Swapping side chains in a minibinder for a TonB domain protein

The target is the TonB C-terminal domain-containing protein from Flavipsychrobacter stenotrophus.

Target sequence: MKYLFLVATLTISSVASAQTTPPGGVSITQAGPKSPDSNGKTVYSFVEEMPGPSVDILEFLAKNIVYPDSARRRNIQGRVAIQFVVNEDGSLSDFKVVRGLGYGCDQEAIRVLKSMPLWKQAKQNGKAVKVLYTQPITFKLQ

Starting binder: DELEEAFVDLLFEFEEQGGFAYNPDLSPEQFSEIIEKVANKVLEKYPDLSREEILDLFYTFKFQMRDHMKNEEYQKLMFEVFKKVAKKRLEKQ

Here is the predicted structure of the unmutated complex.
Amino acid sequence: MKYLFLVATLTISSVASAQTTPPGGVSITQAGPKSPDSNGKTVYSFVEEMPGPSVDILEFLAKNIVYPDSARRRNIQGRVAIQFVVNEDGSLSDFKVVRGLGYGCDQEAIRVLKSMPLWKQAKQNGKAVKVLYTQPITFKLQ
Amino acid sequence: DELEEAFVDLLFEFEEQGGFAYNPDLSPEQFSEIIEKVANKVLEKYPDLSREEILDLFYTFKFQMRDHMKNEEYQKLMFEVFKKVAKKRLEKQ
């Protein structure tokens, strides 16, 4: 995954650029790196129109997270980082725990994300595309 | 994956400095200082990131944070700070 991520960056940076970047500058008009998803489809790291939740994600998480009993008993608190693909239709797939908390929290974070309504579509040049997204999710008691 | 870890550190450090819970009393100067501090801290932790990886890191974060920040002026400030930090790191030699 990480190699494809870096390759996608280089590939996207060279395509459809309208750059007048100063020496040592960074282009701001290009889509980010791309890599395949689990089915070999192209996934970008960033695009002109990023995807995002269709609802207030903090409110959704607060209402829908079920604190794992194992984590509650051990007073486990902290943040997890879940990476996933936001598909062209706004559905989420290819979930990966990039930074976990354990004690059932990682699985619960994925469960809640899967239960979300469709996300806002990502678009590049007006076309819906797949984007890799990393969502921090906080587990806090009380 | 070092790039994945760097991105998570950028997200978490930004939150710890109050980035997501943006305080409306922050001046543009104070906001710029926080973003620059966070970006530099992450790059110091990951000294081996390539030019392409630094660009990927900062642009991915900038574009992902676009809808989380309601003030368009502060979105522009973040982007300009990232460009400055990336440029400085890449041309520091």

All structures here are computed, and every effect on binding is a prediction drawn from them, not a measurement.

What do E80→K + K92→Q do to the starting binder? Predicted affinity rises, and this candidate becomes the working design. Both positions lie in the binder's fourth helix, and neither holds steadily to the target before or after. The binder settles a little differently and its D56 gains a salt bridge to target K34, so any benefit is probably indirect.

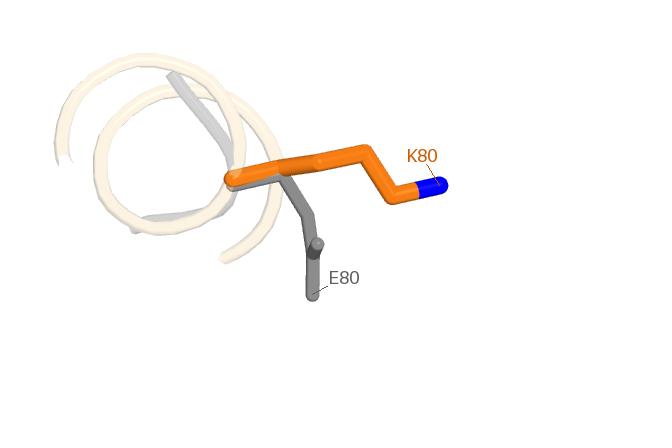
E80→K, with no target residue near enough to draw; close-ups show old side chains in gray, new ones in orange and target residues in blue. Each close-up shows one of several predicted models, with close polar atoms joined by dashes; the description keeps to bonds found in a majority of the models.

How does Y59→A + L77→I compare? It raises predicted affinity, and both swaps join the working design. In the third helix, alanine rests against target F46 as tyrosine did, suggesting that the ring is dispensable, while position 77 stays off the interface. Binder D56 trades its bonds to target K34 and S45 for contact with P33. These contacts don't clearly explain the gain.

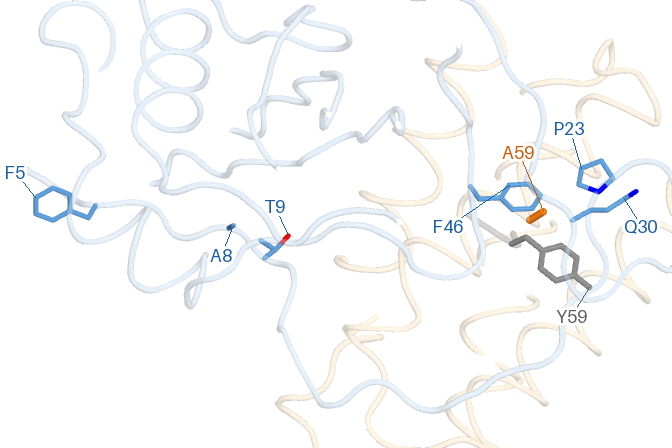
Y59→A, with target P23, Q30 and F46.

What happens with S32→A + F63→N? Predicted affinity falls sharply. The binder's F63, in the third helix, lies against target F46, V47 and M50, and the smaller, polar asparagine keeps only F46. Position 32, in the second helix, has no lasting contact either way, so lost hydrophobic packing is the likelier cause, despite a new hydrogen bond from binder R66 to the target's V47 backbone.

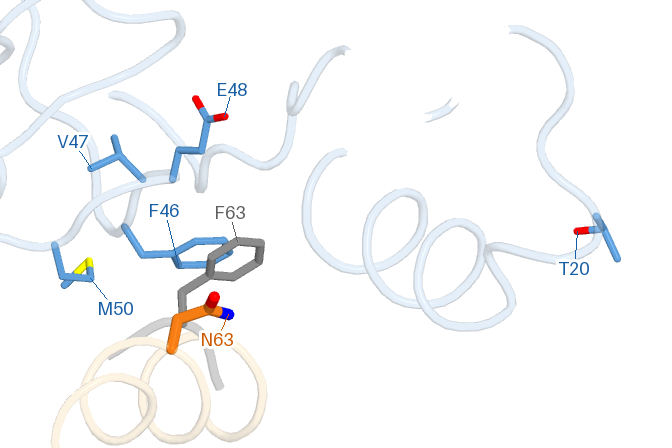
F63→N, with target F46, V47, E48 and M50.

What about E15→F + D67→N? The fall in predicted affinity is large, and the model cannot place the binder reliably. E15, in the binder's first helix, forms a salt bridge with target R79 that phenylalanine cannot make, while D67 only grazes target M50. Removing these negative charges may matter, but there are no trustworthy new contacts to inspect.

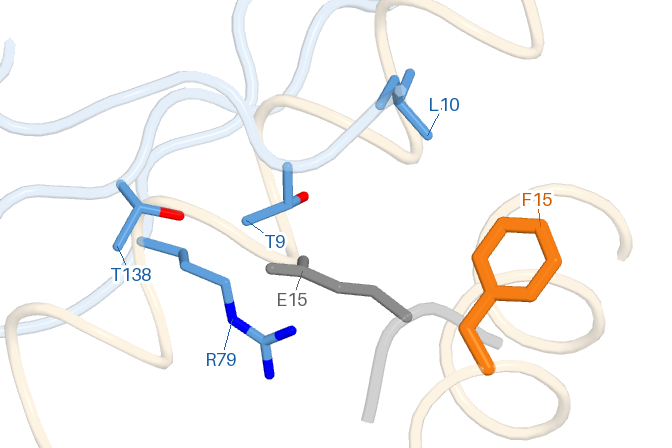
E15→F laid onto the working design's pose, with target R79 and T138.

And E15→F + R51→E? Predicted affinity falls. The new ring leans on target R79 and P136 in place of the salt bridge, and binder F12 loses its backbone hydrogen bond to R79. Position 51 stays clear of the target. Binder F20 and H68 pick up target L58 and Y133, but these contacts apparently don't repay the loss at the arginine.

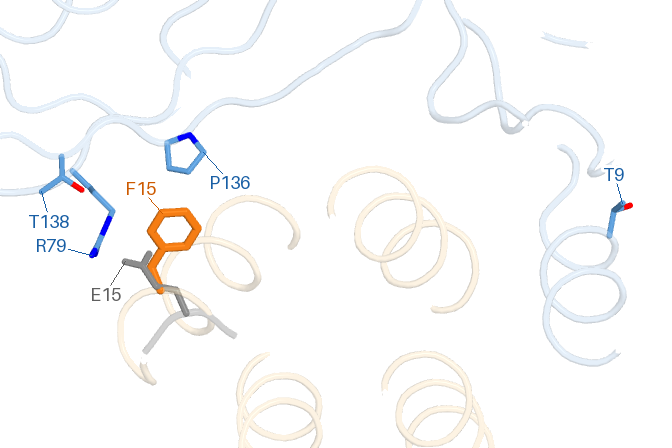
E15→F, with target R79, P136 and T138.

Where does F63→N + H68→N lead? To a steep fall in predicted affinity. This time N63 reaches target F46 and M50 but misses V47. Position 68 gives up a faint touch on target Y133, and binder D56 leaves P33. The swap shared with the earlier F63→N candidate again points to the missing ring.

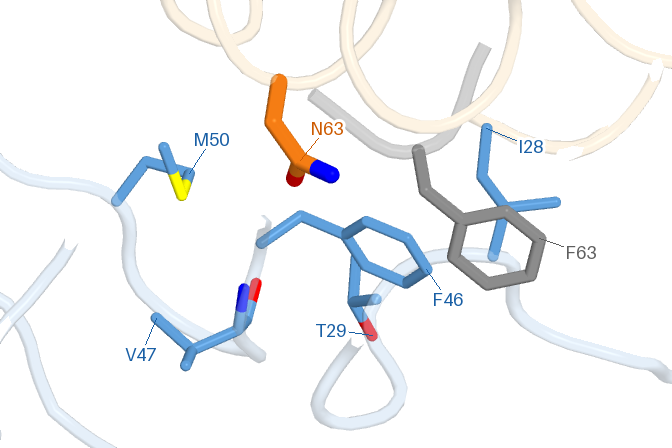
F63→N, with target I28, F46, V47 and M50.

What comes of E15→Q + D56→R? Predicted affinity falls a long way, and the binder adopts a different pose. Glutamine hydrogen-bonds to target R79 but lacks glutamate's charge attraction. In the third helix, the long, positive arginine loses the contact that D56 had with target P33. Either change could be responsible.

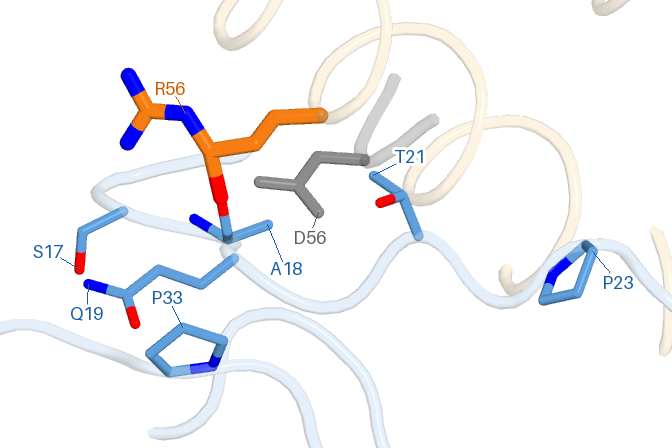
D56→R, with target T21, P23 and P33.

How does F63→N + D67→G fare? Here predicted affinity falls heavily. Of the target's hydrophobic patch, N63 retains only F46, and G67 loses aspartate's slight contact with M50. Glycine also tends to loosen a helix, which may add to the cost.

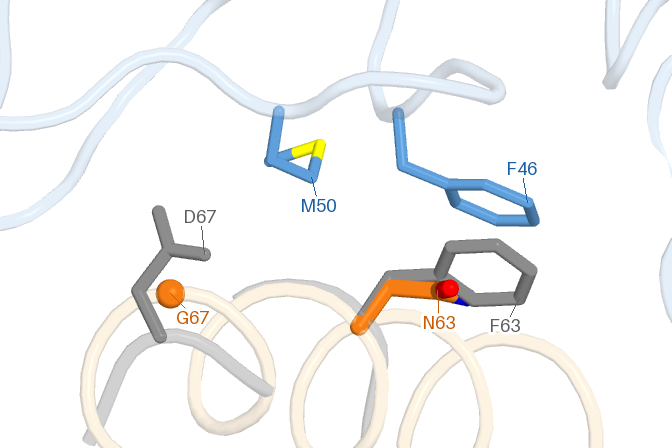
F63→N + D67→G, with target F46 and M50.

What is the effect of T60→W + F79→Q? A large fall in predicted affinity. The binder's F79, in the fourth helix, sits against target T20 and T21, whereas glutamine merely brushes P22. At position 60, threonine skims target S45 and F46, and tryptophan extends to Q83 and T134 without settling firmly anywhere. The candidate seems to exchange useful packing for unproductive bulk.

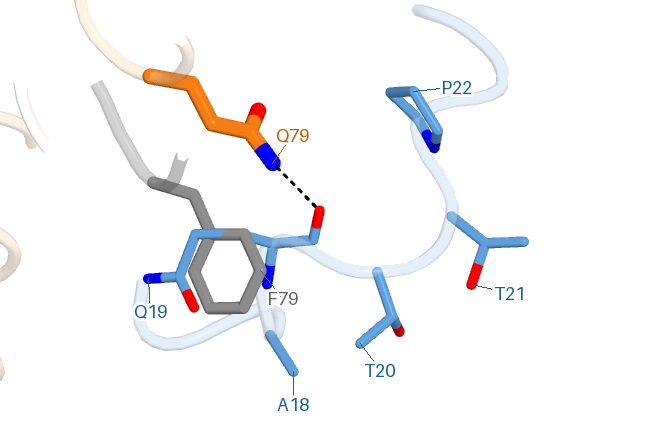
F79→Q, with target T20, T21 and P22.

What follows from D9→P + R66→N? Predicted affinity falls steeply, and no dependable binding arrangement emerges. In the working design, D9 pairs with target R99, and R66 hydrogen-bonds to the backbone of target E48. Proline removes the charge and may distort the first helix, while asparagine has far less reach than arginine.

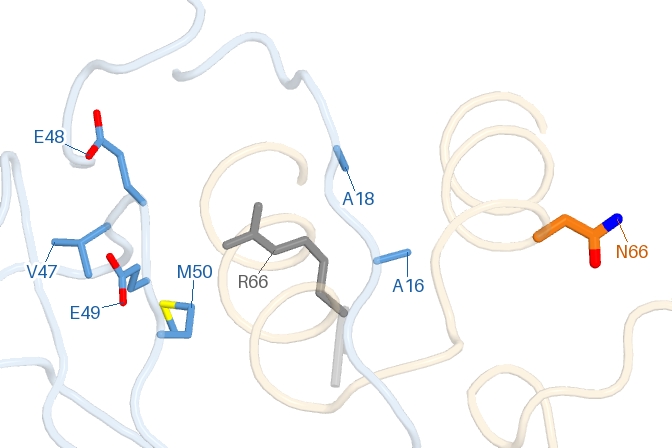
R66→N laid onto the working design's pose, with target V47, E48 and E49.

Does R66→K + E72→K make a difference? Predicted affinity holds about level, and the working design stays as it is. Lysine at 66 only grazes target E48, without arginine's hydrogen bond, and position 72 remains off the interface. That bond looks expendable, at least when a long, positive side chain stays near this acidic loop.

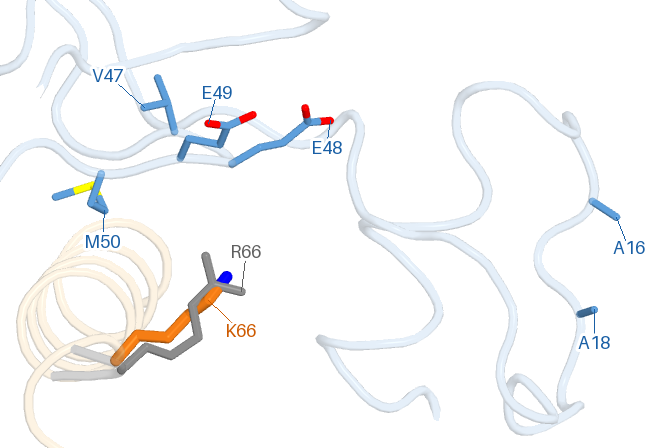
R66→K, with target V47, E48 and E49.

What does K62→Q + F63→E bring? Predicted affinity falls far below that of the working design. Position 62 has no lasting target contact in either form. E63 touches target I28, F46 and M50 but loses V47, and binder E16 no longer lies against R79. A charge among hydrophobic residues is probably costly, fitting the pattern seen with asparagine.

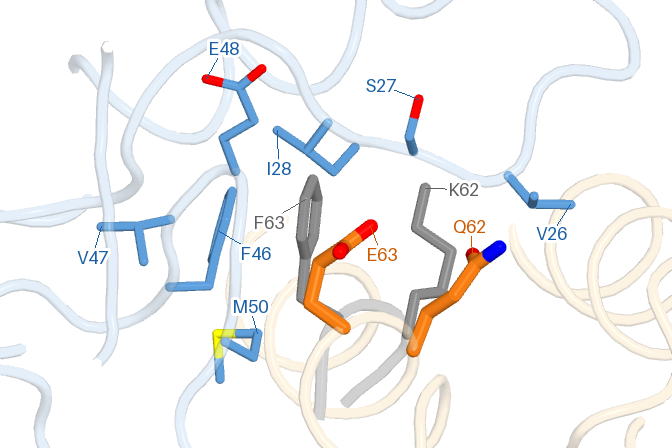
K62→Q + F63→E, with target I28, F46, V47 and M50.

How about E16→D + E72→Q? Predicted affinity is essentially unchanged, and neither swap is kept. The shorter aspartate in the first helix preserves the salt bridge to target R79, though it no longer lies along that residue. Position 72 again stays away. Charge appears to matter more than length at 16.

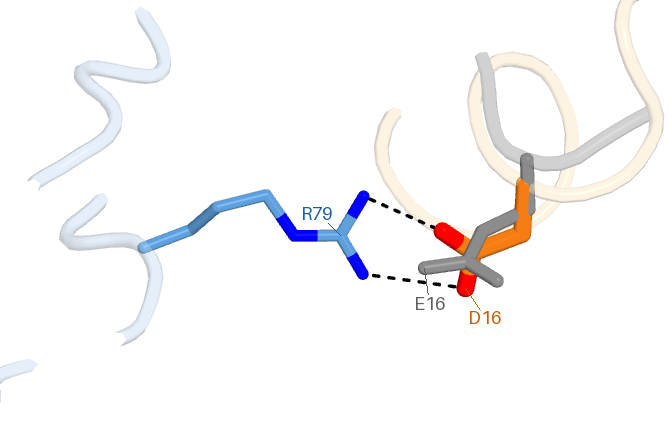
E16→D, with target R79.

What happens under R66→N + D67→L? Predicted affinity falls. Leucine makes fuller contact with target M50 than aspartate did, but position 66 leaves target E48 and instead forms backbone hydrogen bonds with target V7 and A8. Binder E16 also loses its packing against R79. The extra hydrophobic contact may be too little to offset these changes.

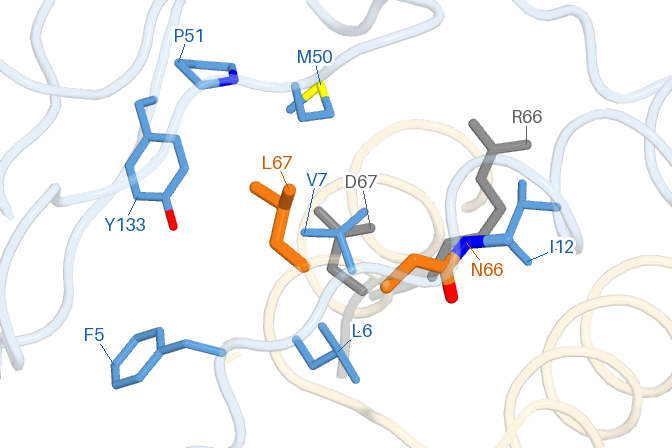
R66→N + D67→L, with target V7, M50 and Y133.

What do Q64→Y + E72→Y change? Predicted affinity stays much the same, so the working design stands. In the third helix, Y64 keeps glutamine's contact with target Y133 and its hydrogen bond to the T134 backbone, and adds M50. Y72 makes no lasting contact. Elsewhere, gains and losses may cancel: binder E4, L11 and F20 find new packing, while F7 leaves target T134 and F12 and E16 loosen their hold on R79.

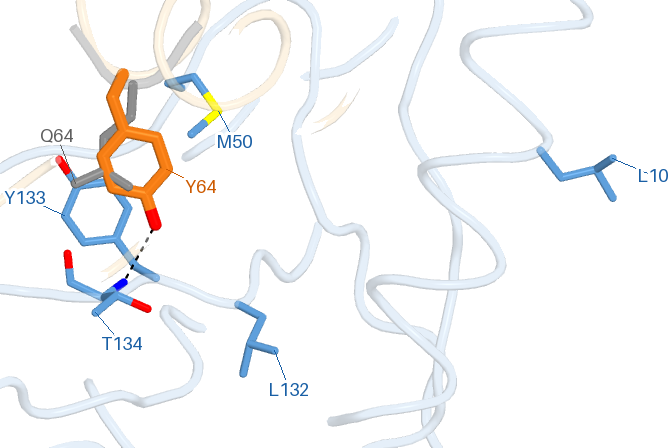
Q64→Y, with target M50, Y133 and T134.

Where does E5→Y + F7→A leave the binder? With a sharp fall in predicted affinity and no reliably modeled placement. In the first helix, E5 holds target R99 through a salt bridge and a backbone hydrogen bond, and F7 covers target T134. Losing both the charge and that ring plausibly unseats this end of the helix.

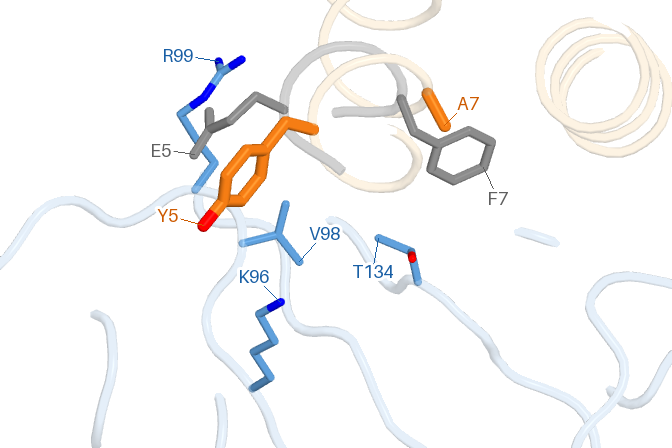
E5→Y + F7→A, with target K96, V98, R99 and T134.

What results from E5→F + K70→M? Predicted affinity falls. F5 rests on target V98 and gives up the bonds to R99, while position 70, in a binder loop, stays out of contact. Binder E16 and D56 also lose packing against target R79 and P33. As with tyrosine, a ring seems a poor substitute for an acid beside R99.

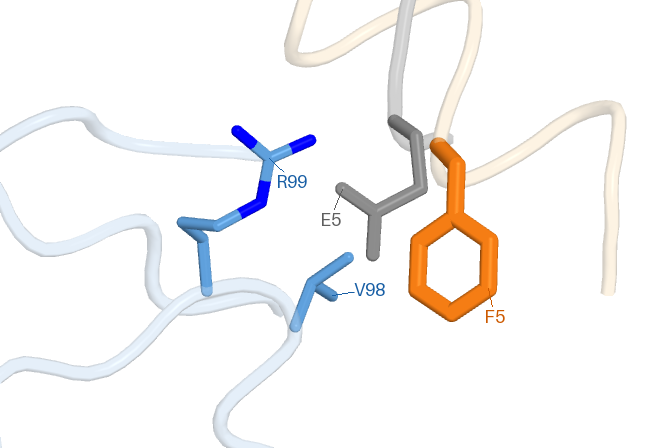
E5→F, with target V98 and R99.

And what of F12→W + R66→H? Predicted affinity falls greatly. The binder's F12 nestles among target R79, A81, R99 and P136. Tryptophan adds V80 but loses R99 and the backbone hydrogen bond to R79. H66 lets go of target E48, and binder L11 and D56 slip off T134 and P33. The larger ring may fit badly, though histidine could share the blame.

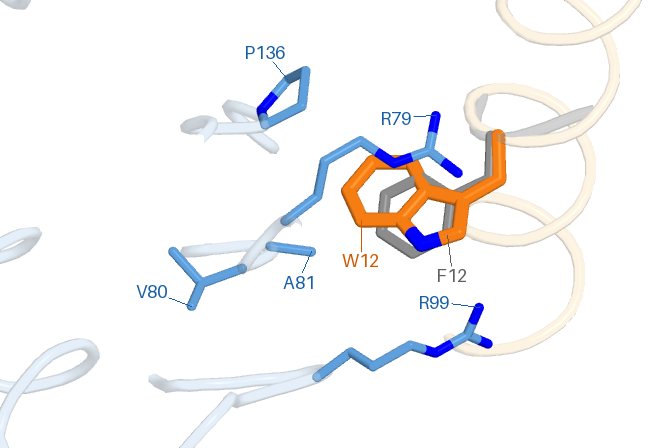
F12→W, with target R79, V80, A81, R99 and P136.

The best design overall is the second candidate, carrying E80→K + K92→Q + Y59→A + L77→I. Its predicted affinity is far above that of the start, and its interface is modeled with confidence.

Final binder: DELEEAFVDLLFEFEEQGGFAYNPDLSPEQFSEIIEKVANKVLEKYPDLSREEILDLFATFKFQMRDHMKNEEYQKIMFKVFKKVAKKRLEQQ

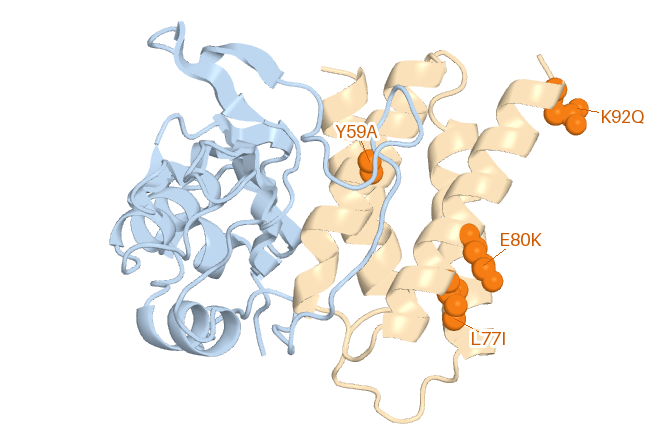
The whole final complex, with the target pale blue, the binder pale orange and side chains that differ from the start as orange spheres.

What does this target want from a binder? Because swaps came in pairs, each position's role is inferred. The predictions favor a first helix whose acids meet the target's basic residues: E4 at K96, E5 and D9 at R99, and E15 and E16 at R79, with aspartate tolerated at 16. Between them, the binder's hydrophobic F7, V8, L11 and F12 cover the target's strands around A81, V98, T134 and P136.

In the third helix, the clearest predicted preference is for phenylalanine at 63, against target F46, V47 and M50. Alanine suffices at 59, glutamine or tyrosine at 64 can bond to the target's T134 backbone, and arginine or lysine suits 66, near target E48. Binder F79 adds packing against target T20 and T21.

The predictions argue against polar or charged residues at 63 and against removing the acids at 5 or 15. On thinner evidence, they also disfavor proline at 9, tryptophan at 12 or 60, arginine at 56, and giving up the rings at 7 or 79.